User: What is the target, and where does the binder sit?

Model: It is a 14-3-3 domain-containing protein from the plant group Pentapetalae. The site is a mostly helical surface with a hydrophobic center, charged edges and an adjoining loop.

User: The binder is a 91-residue miniprotein, and these are the sequences.

Target: MATSSPREDNVYLAKLAEQAERYEEMVKFMETVVSAVPSSDELSVEERNLLSVAYKNVIGARRATSPSSVSTGPRSRLSCPRFAPES

Starting binder: SEEEEEEEEEEEDAALQARADKYMIRFLRIVIEMDEGKLSSEEARRRAIKVLKFLIRFYEKAAEGAEDDPEAKEIYEEALEIAREYLEELQ

Backbone model:
């Protein structure tokens, strides 16, 4: 039986923030996810991918180029279709 | 704060990975707070440089350890390229 945890809730919120292109909020949600992980545990692949997306887009916004206006989409999705069917 | 913060290493590789994730979050918060004016430029720059150098060293090791996984290695090398370019801008 699946039960929602604060960690899972914030993963979902991070995905919504990505769709809204609110990458600063995405970082806030991912901070909550990381803080919930015990020090001897690790992020899942999905969670790490979301963090990577936030990283690339926050830094991309500070570099001269718009992060999402091109047809190729976010660079974080290079040939990793297994992680999510799509959000 | 120096007990469990940025310099606390490294008892095991799994713990080092978890710390790298925390450092990435800290780095992103510093960048965002600098942009929002909540942190002085000079202090934020020094903190960002310190954290970014740690991340670069971590991802260099990760890329070396991922020789059997070219897809992962490419991801690490891309993150390194972005990090090194940003470091040059901060310095």
């Amino acid at each position: 039986m699946a039960t929602s945890s604060p960690r899972e809730d914030n993963v979902y919120l991070a995905k919504l923030a990505e769709q809204a292109e609110r990458y600063e909020e995405m970082v806030k949600f991912m901070e909550t996810v990381v803080s919930a992980v015990p020090s001897s545990d690790e992020l899942s692949v999905e969670e790490r991918n979301l963090l990577s997306v936030a990283y690339k887009n926050v830094i991309g916004a500070r570099r001269a180029t718009s992060p999402s206006s091109v047809s190729t989409g976010p660079r974080s999705r290079l040939s990793c279709p297994r992680f999510a069917p799509e959000s | 704060s120096e007990e469990e913060e940025e310099e606390e290493e490294e008892e095991e590789d799994a713990a080092l990975q978890a710390r790298a994730d925390k450092y990435m979050i800290r780095f992103l918060r510093i960048v965002i707070e600098m942009d929002e004016g909540k942190l002085s430029s000079e202090e934020a720059r020094r903190r960002a440089i310190k954290v970014l150098k740690f991340l670069i060293r971590f991802y260099e090791k990760a890329a070396e350890g991922a020789e059997d996984d070219p897809e992962a290695k490419e991801i690490y090398e891309e993150a390194l390229e972005i990090a090194r370019e940003y470091l040059e801008e901060l310095q």

Model: Its first and third helices lie against the site. All structures and binding effects here are computed predictions, not experimental measurements.

User: What does Q17R do? Binder Q17, in the first helix, rests against target R48.

Model: The predicted effect is positive, and this becomes the working design. R17 forms a salt bridge with target E42, which probably outweighs the like charge of nearby R48.

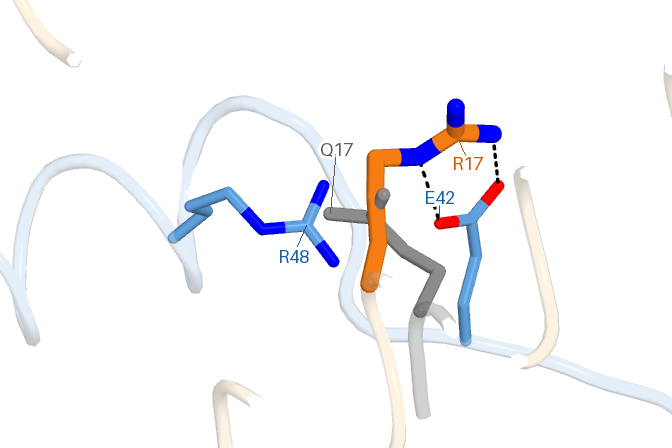
Q17R near target E42 and R48, with the old side chain gray, the new one orange and target residues blue. These views use one predicted model apiece and draw its polar contacts as dashes; the text follows the consensus of the predictions, so the two can differ.

User: And R17A, at the position now touching target E42 and R48?

Model: It underperforms in silico, so R17 stays. Alanine hardly reaches either residue. Binder I75 and Y76 gain contact with target R48, but that apparently cannot replace the salt bridge.

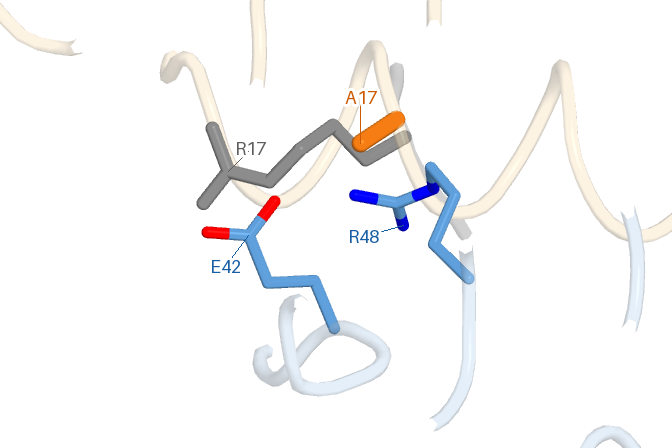
R17A beside target E42 and R48.

User: Binder I32, further along that helix, touches target E24 and V27. What about I32F?

Model: This is expected to be a weaker binder. Phenylalanine keeps both contacts and adds target V58, so contacts alone don't explain it. The ring may fit less comfortably.

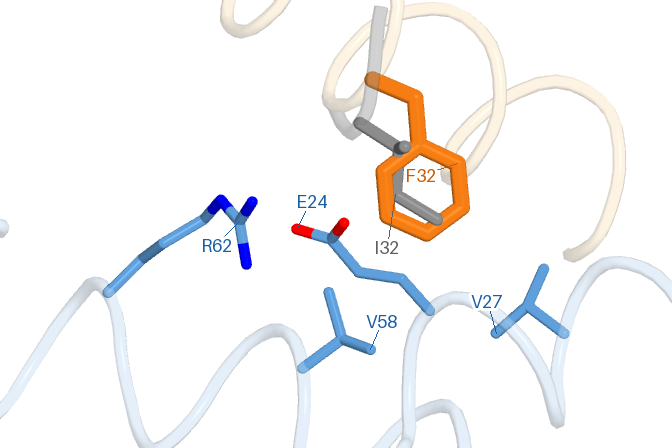
I32F among target E24, V27, V58 and R62.

User: In the binder's third helix, E85 pairs with target R63 and E89 grazes it. How does E85H/E89K fare?

Model: It is inferior by the score. Neither new residue holds a steady contact, and binder E78 swaps its salt bridge from target K56 to R63. Removing acids from this basic edge is a likely cost, though the edits aren't separated.

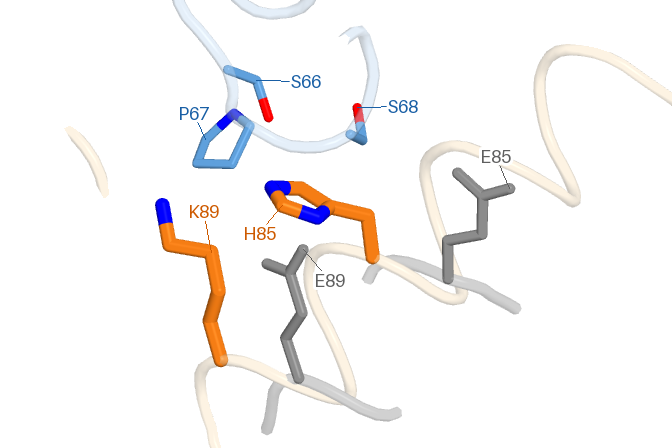
E85H/E89K with target S66, P67 and S68.

User: Next is D21E/S41R. Binder D21 touches target L43 and L51 and pairs with R48, while binder S41, in the second helix, has no lasting contact.

Model: The pair is predicted to improve binding and joins the working design. E21 keeps both leucine contacts without the salt bridge, and binder R41 only brushes target R82 and F83. The contacts offer no clear reason, and neither edit can be credited alone.

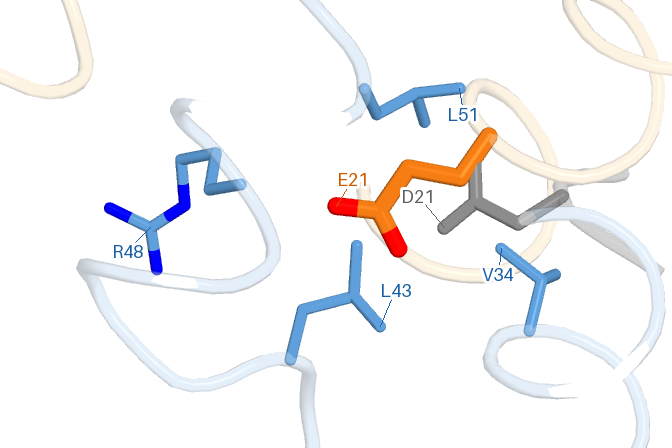
D21E among target V34, L43, R48 and L51.

User: What about R41F/Y86R? Binder R41 makes only that glancing contact, and binder Y86 lies against target I59 and F83.

Model: The predicted effect is strongly negative. F41 meets target P85, and R86 still touches target I59, hydrogen-bonding to its backbone. However, binder V31 loses target I59 and R62, and binder D35 stops packing against R62. Exchanging a ring for a positive charge near target arginines may unsettle this patch, but either edit could be responsible.

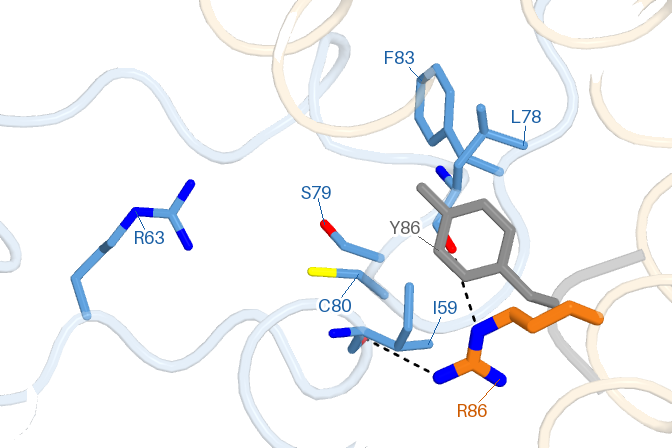
Y86R with target I59, R63, L78, S79, C80 and F83.

User: Binder I25 sits against target M30, E31, V34 and L51, and binder A79 against Y55, with a backbone hydrogen bond. What does I25M/A79D do?

Model: It underperforms badly in silico. M25 keeps the same partners and D79 adds a hydrogen bond to target S52, but the binder shifts, bringing its D35 near the like-charged target E24. An acid may be costly to bury beside Y55, though methionine could contribute too.

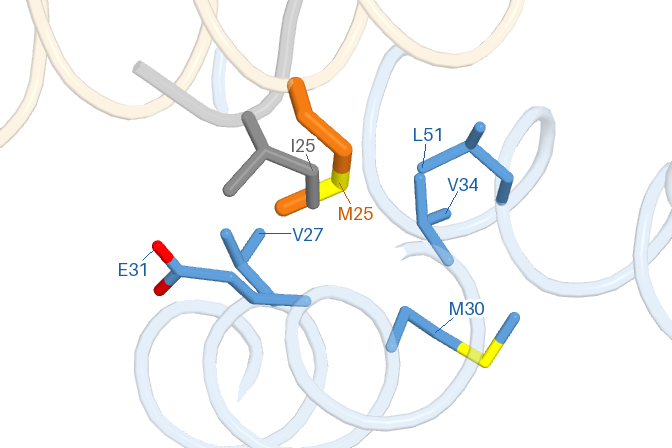
I25M among target V27, M30, E31, V34 and L51.

User: And A14R? Binder A14, early in the first helix, just grazes target E42.

Model: This is expected to be a stronger binder, and the edit is carried forward. R14 lies against target D41 and E42. A long, positive side chain plausibly suits this acidic loop, even without a defined salt bridge.

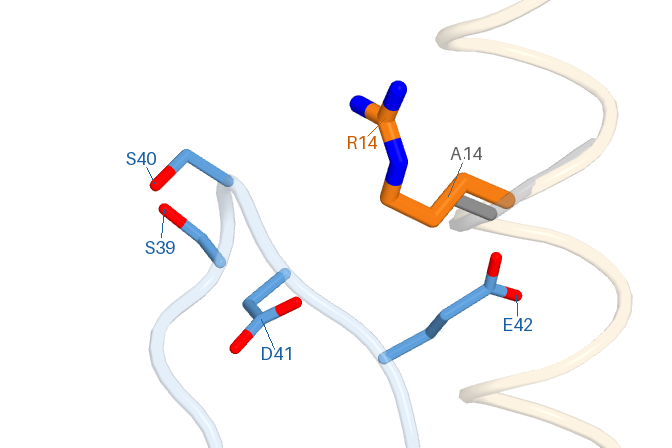
A14R beside target S39, S40, D41 and E42.

User: What does E21R do, where binder E21 touches target L43 and L51?

Model: It is predicted to impair binding severely. R21 leaves L51, touches target V34, V37 and L43, and hydrogen-bonds to the backbone of P38 and D41. Binder D69 and I75 lose target R48, and binder V31 loses I59. The arginine seems to gain local contacts at the wider interface's expense.

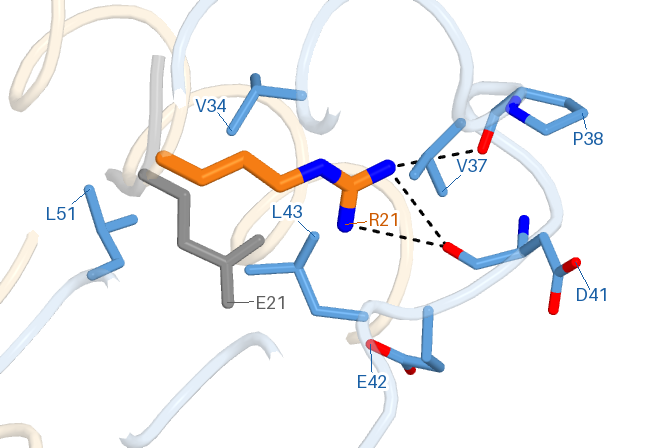
E21R with target V34, V37, P38, D41, E42, L43 and L51.

User: How about I25P/A79D? Binder I25 now touches target E31 and L51, and binder A79 still meets Y55.

Model: It is far inferior by the score. P25 keeps those contacts and adds target V34, while D79 again bonds to target S52. Proline may distort the helix. A79D appears in both poorly scoring pairs, which makes it suspect, but it is never tested alone.

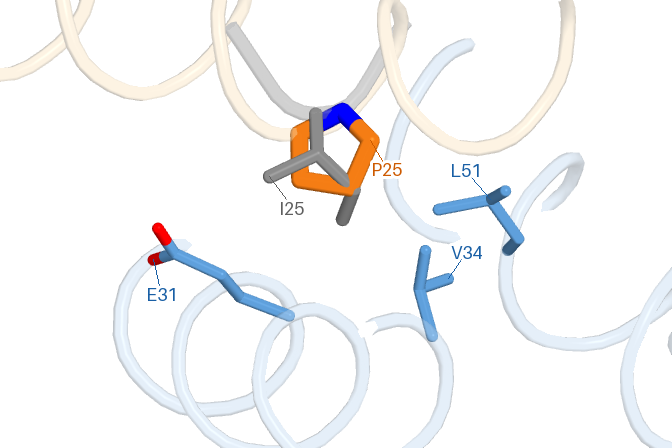
I25P near target E31, V34 and L51.

User: Binder Y76, in the third helix, leans on target R48 and hydrogen-bonds to it. What about Y76E?

Model: The predicted effect is negative. E76 finds no steady partner, and R48 pairs with binder E21 instead of D69. The ring probably supports the arginine in a way that opposite charge alone does not.

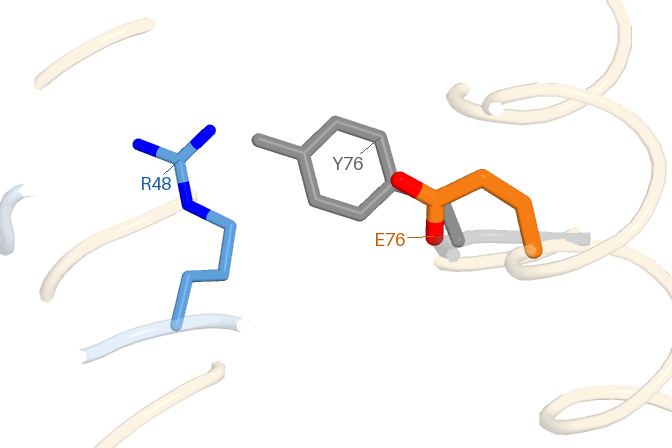
Y76E beside target R48.

User: And D13M? Binder D13, in the first helix, has no lasting target contact.

Model: The score is essentially unchanged, and D13 stays. Methionine makes no steady contact either, so the position appears to lie outside the interface.

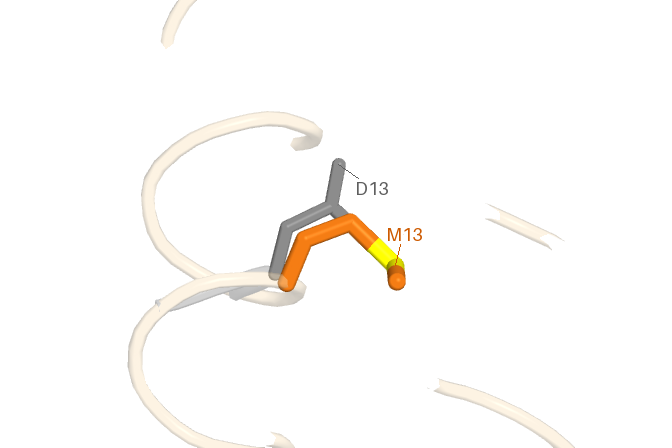
D13M, with no target residue close enough to draw.

User: What about R41L? Binder R41 now has no steady partner.

Model: The predicted effect is neutral, so the working design keeps R41. Binder L41, M34 and Y86 all pick up target L78, without evident benefit. Arginine seems dispensable here.

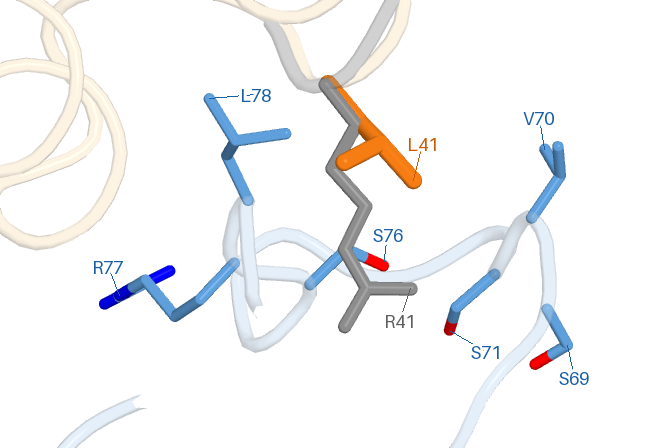
R41L with target S69, V70, S71, S76, R77 and L78.

User: What does E85Y do, at the binder position that pairs with target R63?

Model: It is expected to be a weaker binder. Y85 hydrogen-bonds to target S79 instead, and binder D69 loses its pairing with target R48. As with E85H/E89K, giving up the salt bridge from E85 is a likely cost.

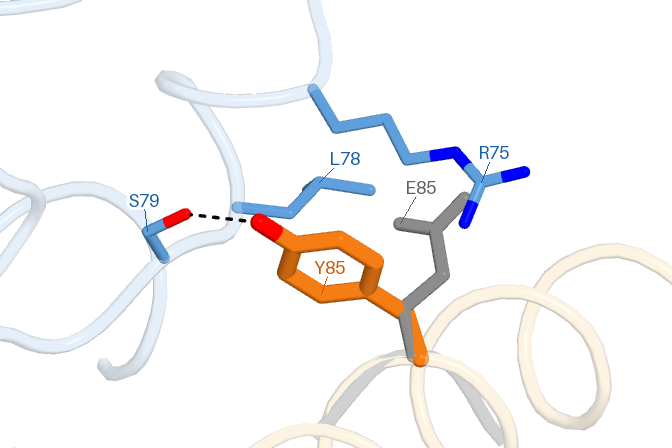
E85Y near target R75, L78 and S79.

User: And R17P, where binder R17 pairs with target E42?

Model: It underperforms in silico. Proline touches E42 but offers no charge, and binder R14 loses that residue too. Glutamine, alanine and proline all trail arginine, which points to the salt bridge. Proline may also strain the helix.

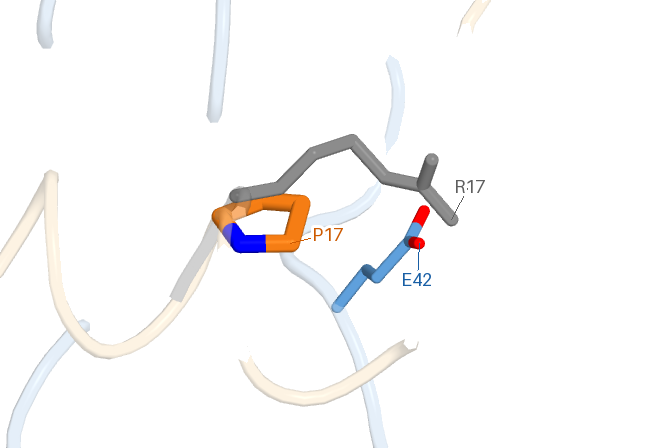
R17P beside target E42.

User: Binder M24, in the first helix, nestles against target L51 and Y55. How does M24I fare?

Model: It is predicted to impair binding. Isoleucine keeps both partners, but binder D69 and I75 lose target R48. Flexible methionine may seat the helix better than a branched side chain does.

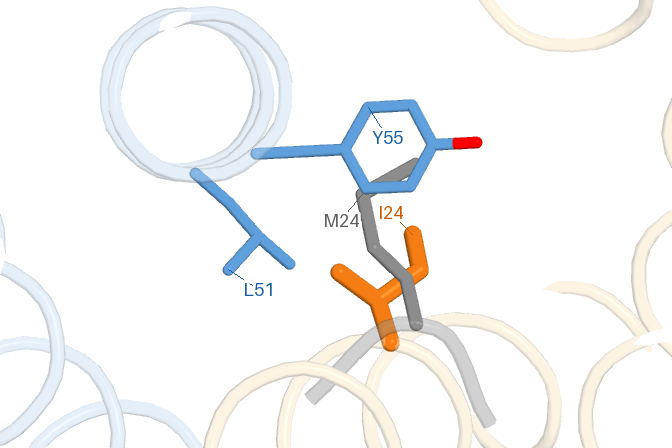
M24I against target L51 and Y55.

User: Which design comes out best overall?

Model: The working design with A14R/Q17R/D21E/S41R. It is expected to be a much stronger binder than the start, and its interface is confidently predicted.

Final binder: SEEEEEEEEEEEDRALRARAEKYMIRFLRIVIEMDEGKLSREEARRRAIKVLKFLIRFYEKAAEGAEDDPEAKEIYEEALEIAREYLEELQ

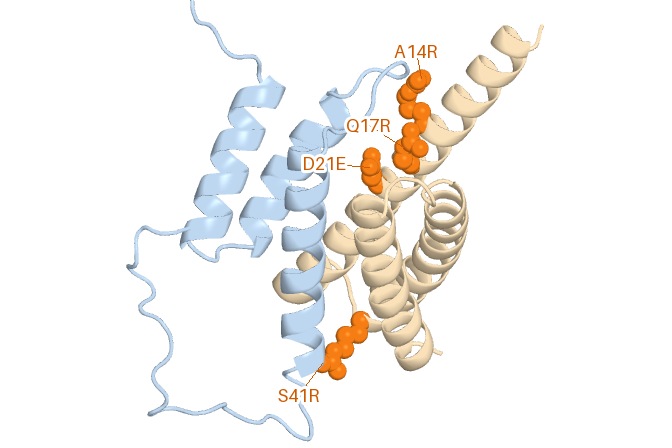
The final complex, with the target pale blue, the binder pale orange and side chains that differ from the start as orange spheres.

User: So what does this target want from a binder?

Model: The predictions favor a hydrophobic center with matched charges around it. Binder M24, I25, F27, L28, V31, I32, A79, I82 and Y86 cover a surface built around target V27, L51, Y55, V58 and I59, although several are never varied. Flexible methionine is preferred at binder position 24, and isoleucine over a ring at 32.

At the edges, they favor binder arginines at 14 and 17, facing the acidic loop at target D41 and E42. Binder glutamates suit position 21, near target R48, and 85, opposite R63, while the ring of binder Y76 suits R48. Binder R29, D35, D69, E78 and E89 supply further modelled salt bridges, and positions 13 and 41 tolerate the isolated changes tried.

They argue against arginine at binder position 21, proline at 17, and removing the acid at 85 or the ring at 76. A79D, Y86R and the replacements of binder I25 also warrant caution, though they appear only in paired edits.